Mutations in a minibinder against an XRE family transcriptional regulator

The target is an XRE family transcriptional regulator from Enterobacterales.

Target sequence: MERSKEYDFEVGSDNVFSDLNLPNSESLKLKADLAIQIITTIKKMGLNQAEAGKRMHLPQARVSALYNGKFFNMSEKKLMDCLNRLGYDIEIVVKPSHEFLGRRTLFIPAHS

Starting binder sequence: HISEEERKLIEKIGKEIAKEEGVEVRFKLEDRGNFIKIELSEKMGYILERPFTEEDVREFLKSAVKDFKELIEKQQ

All structures and binding outcomes here are a computer model's predictions, not measurements.

1. What does H1Q do at the binder's N-terminus? It is predicted to be tolerated, with no real change in binding. Binder H1, in a loop, only grazes target R3, and the glutamine rests against that arginine more fully. Elsewhere, binder D67 stops leaning on target F72. These small changes bring no net gain, so the starting sequence remains the best design so far.

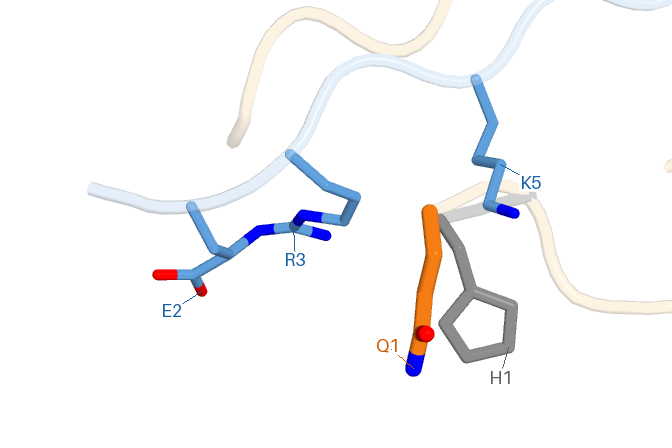
H1Q is shown with target E2, R3 and K5, with the old side chain in gray, the new one in orange and target residues in blue. These views use one predicted model apiece and draw its polar contacts as dashes; the description keeps to bonds found in a majority of the models.

2. How does the binder respond to K37L+K43E? The pair is expected to enhance affinity greatly. In the binder's second strand, K37 lies against target A32, while L37 reaches both A32 and F71, a nonpolar patch that plausibly suits leucine better than a charged lysine. In the binder loop that follows, K43 only brushes target F17, L20, N24 and L28, whereas E43 settles against N24 and hydrogen bonds to it. The binder shifts, and its E30 gains a salt bridge to target K29, while its first helix gives up some contact with target Y7 and F9. Neither mutation can be credited alone, and both are carried forward in the new best design so far.

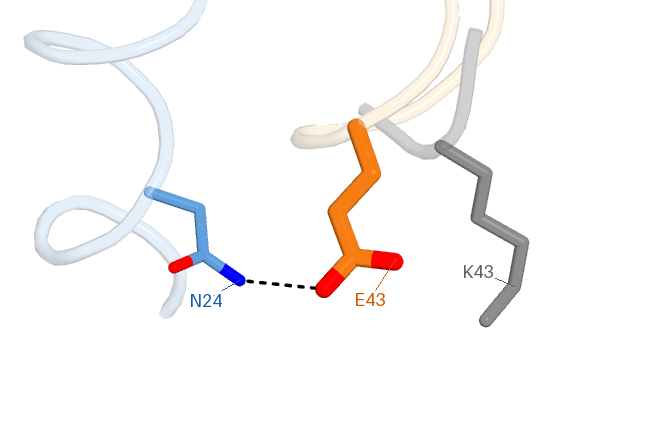
K43E is shown beside target N24, with the old binder laid onto the new pose.

3. Does M44V, in the same binder loop, make a difference? Predicted binding stays about level. Methionine and valine both rest against target F72, so the shorter, branched side chain appears able to supply this hydrophobic contact. The mutation is not taken up here.

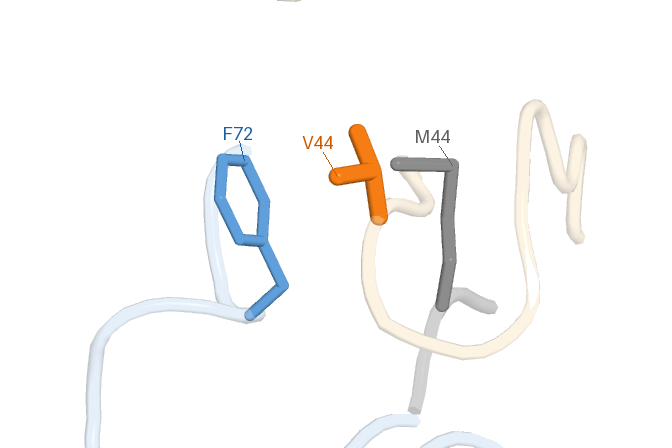
M44V is shown next to target F72.

4. What comes of shortening an acidic side chain with E24D? By the model, this mutant is about as likely to bind as the best design so far. Neither glutamate nor aspartate holds a steady contact with the target from this binder loop, which may be why length matters little. Binder R32 and L37 pick up contact with target D33 and K29 respectively, to no evident benefit, and E24 stays.

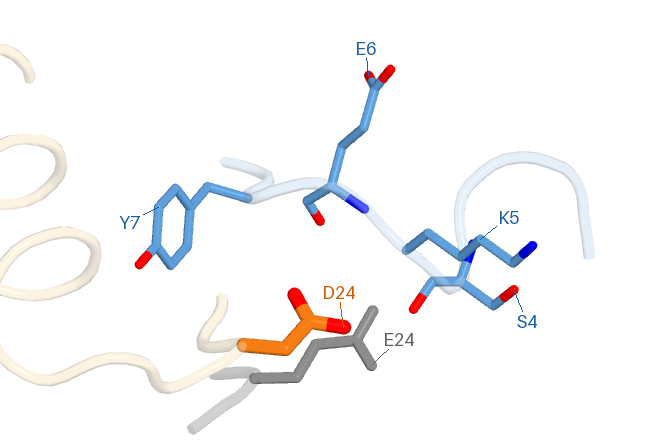
E24D is shown with target S4, K5, E6 and Y7.

5. What happens when E42D+I47V trims two side chains together? The modelled interface neither improves nor deteriorates, although the binder repositions. In the binder loop, D42 keeps the glutamate's contact with target N24 and adds N21. In the third strand, V47 still meets target I36, G69 and F71, trades A35 for A32, and preserves the backbone hydrogen bond to G69. Valine thus seems to fit much the same hydrophobic site, though the pair could conceal opposing effects. Neither mutation is kept.

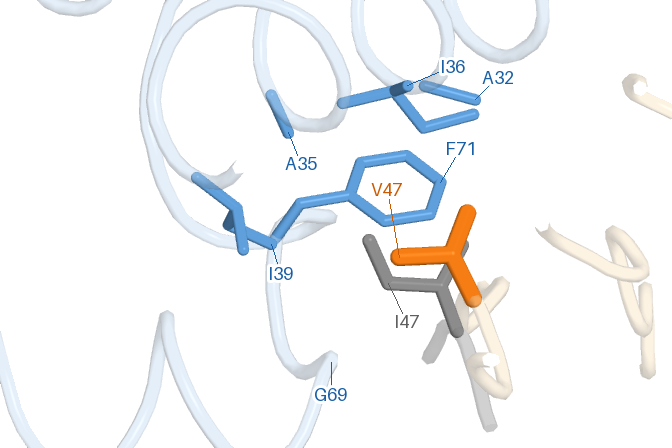
I47V is shown among target A32, A35, I36, I39, G69 and F71.

6. How does E11Q+F27Y fare? It is predicted to leave affinity essentially unchanged. Binder E11, in the first helix, lies against target F9, and binder F27, in the first strand, skims target Y7, D8 and F9. In the mutant the pose moves, and neither new residue has a steady partner on the target. Those contacts may contribute little, or the new pose may compensate for them. The best design so far is retained.

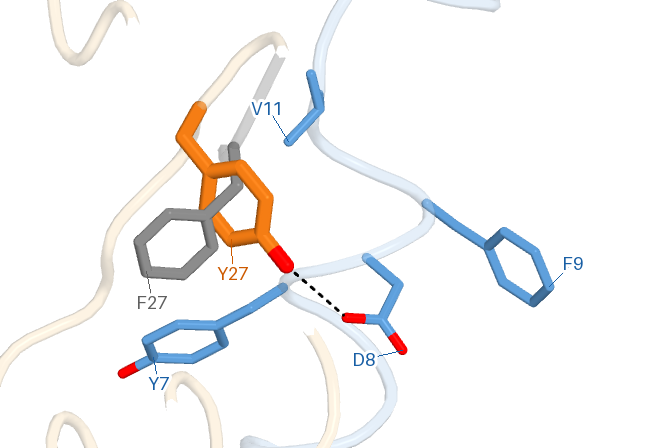
F27Y is shown with target Y7, D8, F9 and V11.

7. What does I47L+E49S do to the binder's third strand? The double mutation is predicted to be tolerated, without any gain. Binder L47 keeps target I36 and F71 and the backbone hydrogen bond to G69, but no longer nestles against A35 or G69. The short, neutral S49 gives up the salt bridge to target K43, the pose shifts, and binder Y46 also draws away from target G69. The contacts do not explain why these losses cost so little, but the salt bridge appears dispensable in this setting. The binder keeps I47 and E49.

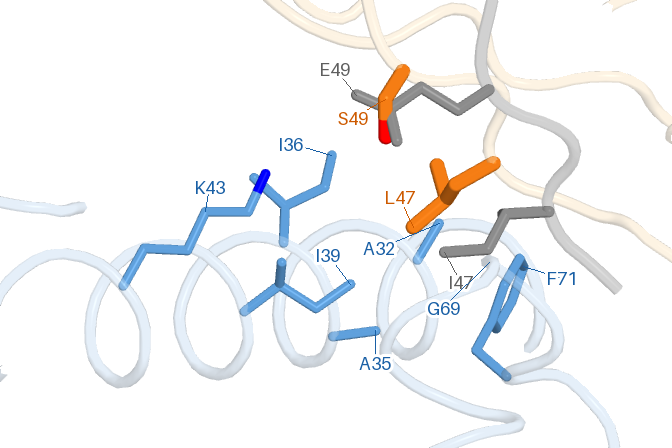
I47L+E49S is shown with target A32, A35, I36, I39, K43, G69 and F71.

8. Does adding a side chain to the first helix with G14L change anything? Expected affinity is much the same. The binder sits somewhat differently, yet neither its glycine nor the leucine makes a lasting contact with the target. The added hydrophobic bulk apparently finds no partner across the interface, and the mutation is set aside.

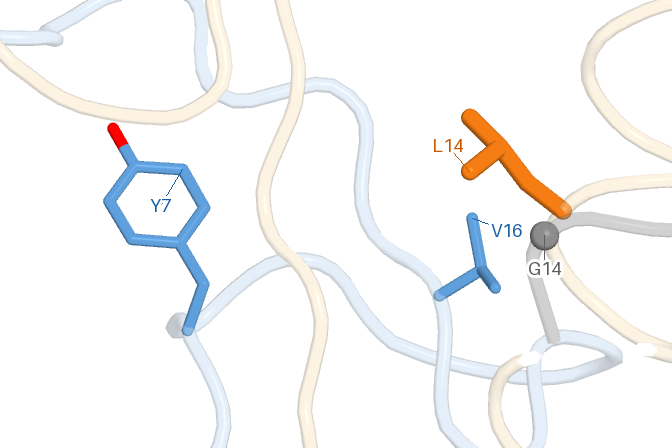
G14L is shown with target Y7 and V16.

9. What is the effect of F35T in the second strand? It is predicted to be severely damaging. The ring of binder F35 spans I36 and I39 on a target helix, whereas the small, polar threonine reaches only I36. Binder I47 also loses target A35, and a new contact between binder L37 and target K29 does not make up the difference. The likely lesson is that these isoleucines need a broad nonpolar side chain to cover them. F35 is retained.

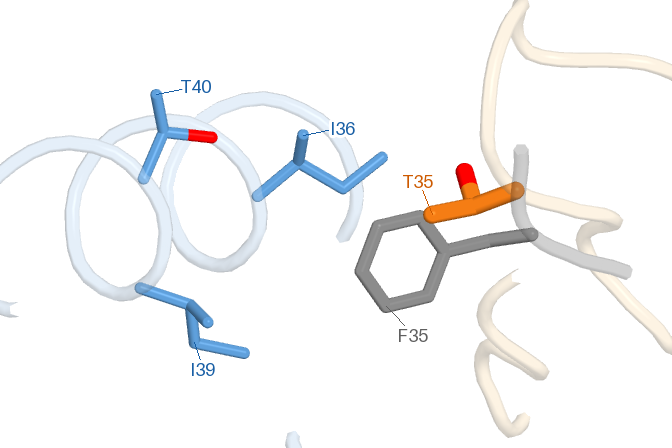
F35T is shown beside target I36, I39 and T40.

10. How does F60L, in the binder's second helix, affect the complex? It is predicted to improve binding. Phenylalanine and leucine both make only glancing contact with target N68, so the direct contacts do not account for the gain. Further along the helix, binder D67 comes to rest against target F72, which hints that the smaller side chain lets this helix settle differently. F60L joins K37L+K43E in the best design so far.

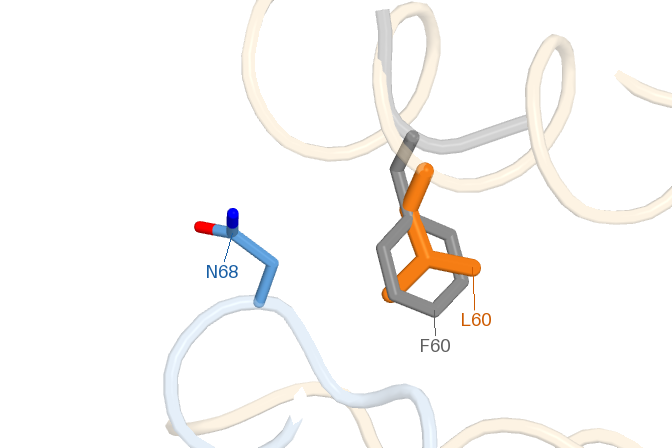
F60L is shown near target N68.

11. What does E42D do on its own? The mutant is less likely to bind, by the model. Binder E42 lightly touches target L22, N24, S25 and L28, while the shorter aspartate sits more firmly against N24. Closer contact is therefore no guarantee of a better design, and the contacts give no clear cause for the decline. The same mutation was tolerated alongside I47V and before F60L, so its effect seems to depend on the surrounding sequence. E42 stays.

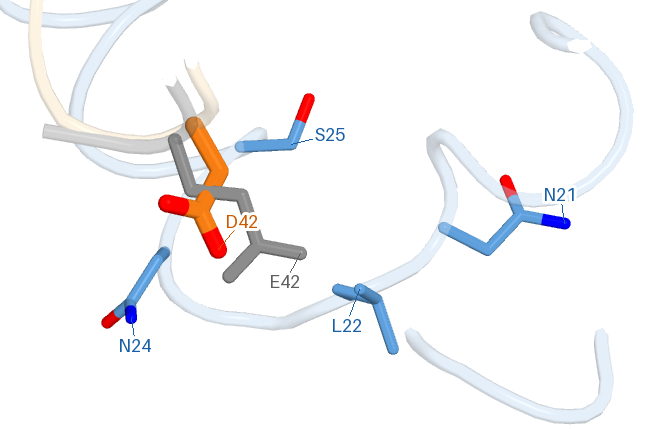
E42D is shown with target N21, L22, N24 and S25.

12. What if E42F puts an aromatic ring at that position? The modelled interface deteriorates sharply. Binder F42 finds no steady contact in place of the glutamate's light ones, and the pose changes. Binder E11 and L29 gain contact with target Y7, and binder F35 moves from target I39 to A32, while binder R32 and L37 come away from target I36 and A32 respectively. A bulky nonpolar ring may be ill suited to the polar surroundings of target N24 and S25, and the disturbed hold on the target helix may add to the cost. The mutation is dropped.

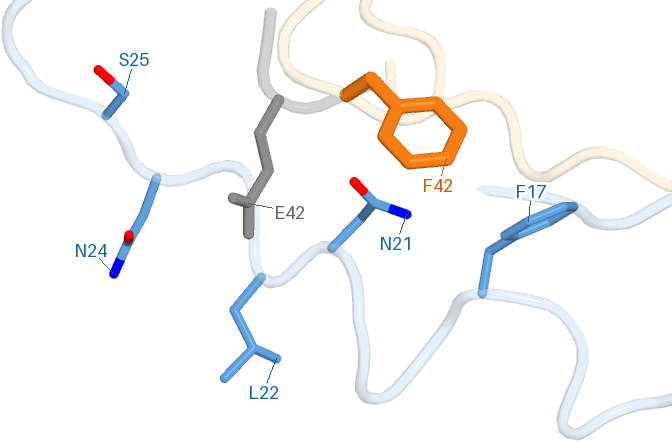
E42F is shown with target F17, N21, L22, N24 and S25.

13. How does the first strand take R32N? This mutation is expected to reduce affinity substantially. Binder R32 forms a salt bridge with target D33 and lies along both D33 and I36. Asparagine still touches I36 and hydrogen bonds to D33, but it is shorter and uncharged. A neutral hydrogen bond appears to be a poor substitute for arginine's charge and reach opposite this aspartate, so R32 is kept.

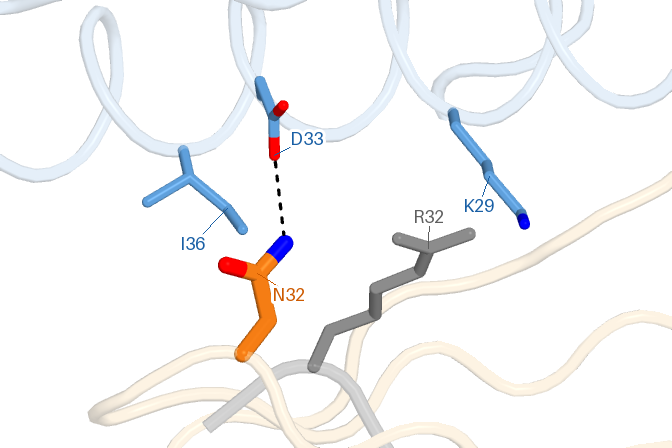
R32N is shown with target K29, D33 and I36.

14. What follows from E30Y, nearby on the same strand? It is predicted to be tolerated, leaving binding about where it was. Binder E30 both lies against target K29 and forms a salt bridge with it, and tyrosine preserves the contact without the charge pairing. Either this salt bridge matters less than the one to target D33, or a ring beside the lysine's hydrocarbon stem compensates for it. The best design so far keeps E30.

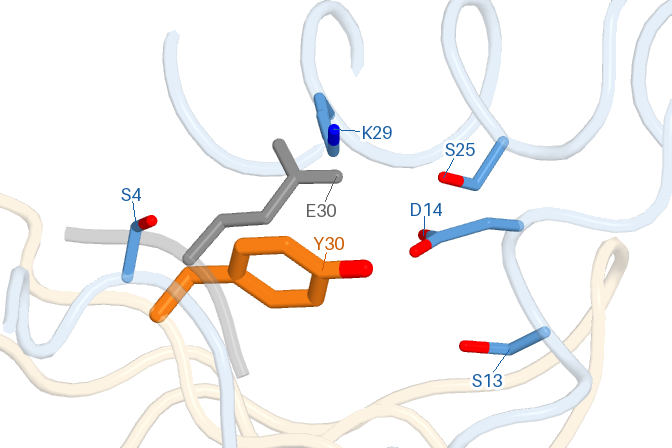
E30Y is shown with target S4, S13, D14, S25 and K29.

15. What does M44V do now that F60L is present? It is predicted to be advantageous. Binder V44 rests against target F72 as the methionine does, and nearby binder E42 gains a hydrogen bond to the backbone of target N24. The branched valine may favor a loop shape that presents the glutamate better. Since M44V made no appreciable difference before F60L, the benefit seems tied to this background. The mutant becomes the best design so far.

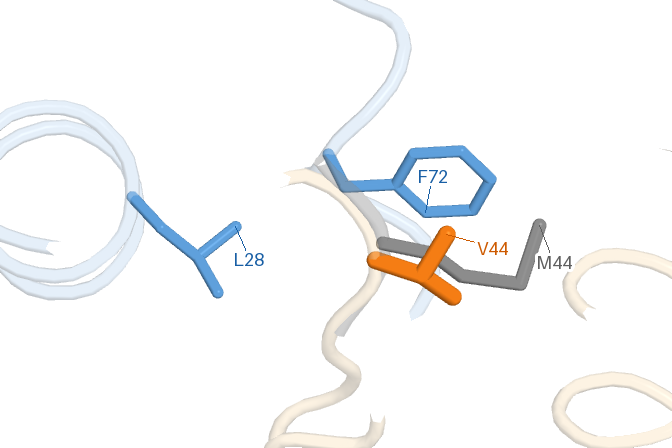
M44V is shown with target L28 and F72.

16. Does removing a charge with E43Q matter? The model finds this mutant no more and no less likely to bind. Glutamate and glutamine at binder position 43 both just brush target L28 and F72. A negative charge here therefore seems unnecessary in this design, at least when a polar side chain of similar size replaces it. E43 remains.

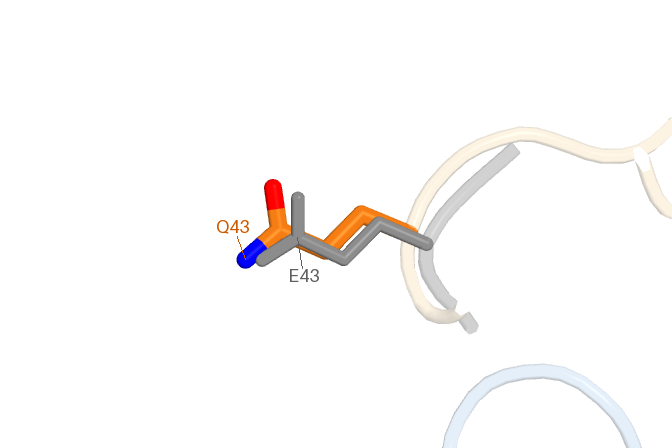
E43Q is shown on the binder, with no target residue near enough to be drawn.

17. What results from the aromatic substitutions E43W+Y46F? Together they are predicted to impair binding. Binder W43 leans on target N24, where the glutamate only skims L28 and F72, and binder F46 keeps the tyrosine's contacts with target G69, K70 and F72. Meanwhile, binder E39 loses its hydrogen bond to target S25, and binder E42 loses both its contact with target P23 and its hydrogen bond to the N24 backbone. The large tryptophan may crowd out these polar interactions, but a cost from removing the tyrosine hydroxyl cannot be excluded. Neither mutation is adopted.

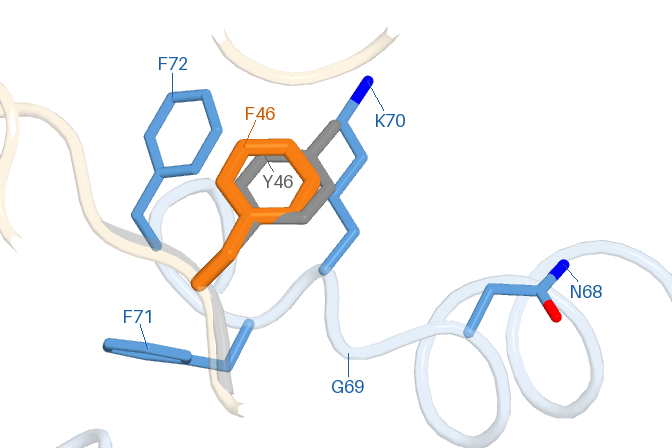
Y46F is shown with target N68, G69, K70, F71 and F72.

The best design overall is mutant 15, which carries K37L+K43E+M44V+F60L. It is predicted to bind far better than the starting design, and the model is confident in its interface.

Final binder sequence: HISEEERKLIEKIGKEIAKEEGVEVRFKLEDRGNFILIELSEEVGYILERPFTEEDVRELLKSAVKDFKELIEKQQ

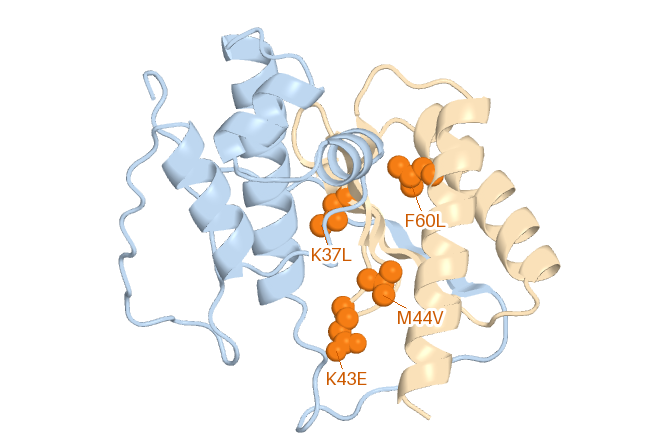
The whole final complex is shown with the target in pale blue, the binder in pale orange and the side chains that differ from the start as orange spheres.

The predictions favor a binder that covers the nonpolar patch formed by target A32, A35, I36, I39 and F71. That calls for a large hydrophobic side chain such as phenylalanine at binder position 35 and an aliphatic one at 47, where valine and leucine are tolerated in double mutants. Leucine at 37 fits the same patch, although its benefit is seen only together with K43E. Alongside it, the model favors a long, positive side chain at binder position 32 to pair with target D33.

Around this center, the binder's first strand pairs through its backbone with target Y7, F9 and V11, and binder V44, Y46 and D67 gather around target F72. Leucine is favored at binder position 60 and, once it is present, valine at 44. Facing target N24 and S25, the preferred design has hydrogen-bonding glutamates at binder positions 42 and 39, with either glutamate or glutamine serving at 43. Binder positions 1, 11, 14, 24, 27, 30 and 49 accept the substitutions tried, some of them in pairs, without predicted gain.

The predictions argue most strongly against a small polar residue at binder position 35, a short neutral one at 32 and an aromatic ring at 42. They also disfavor E42D alone and the combination E43W+Y46F.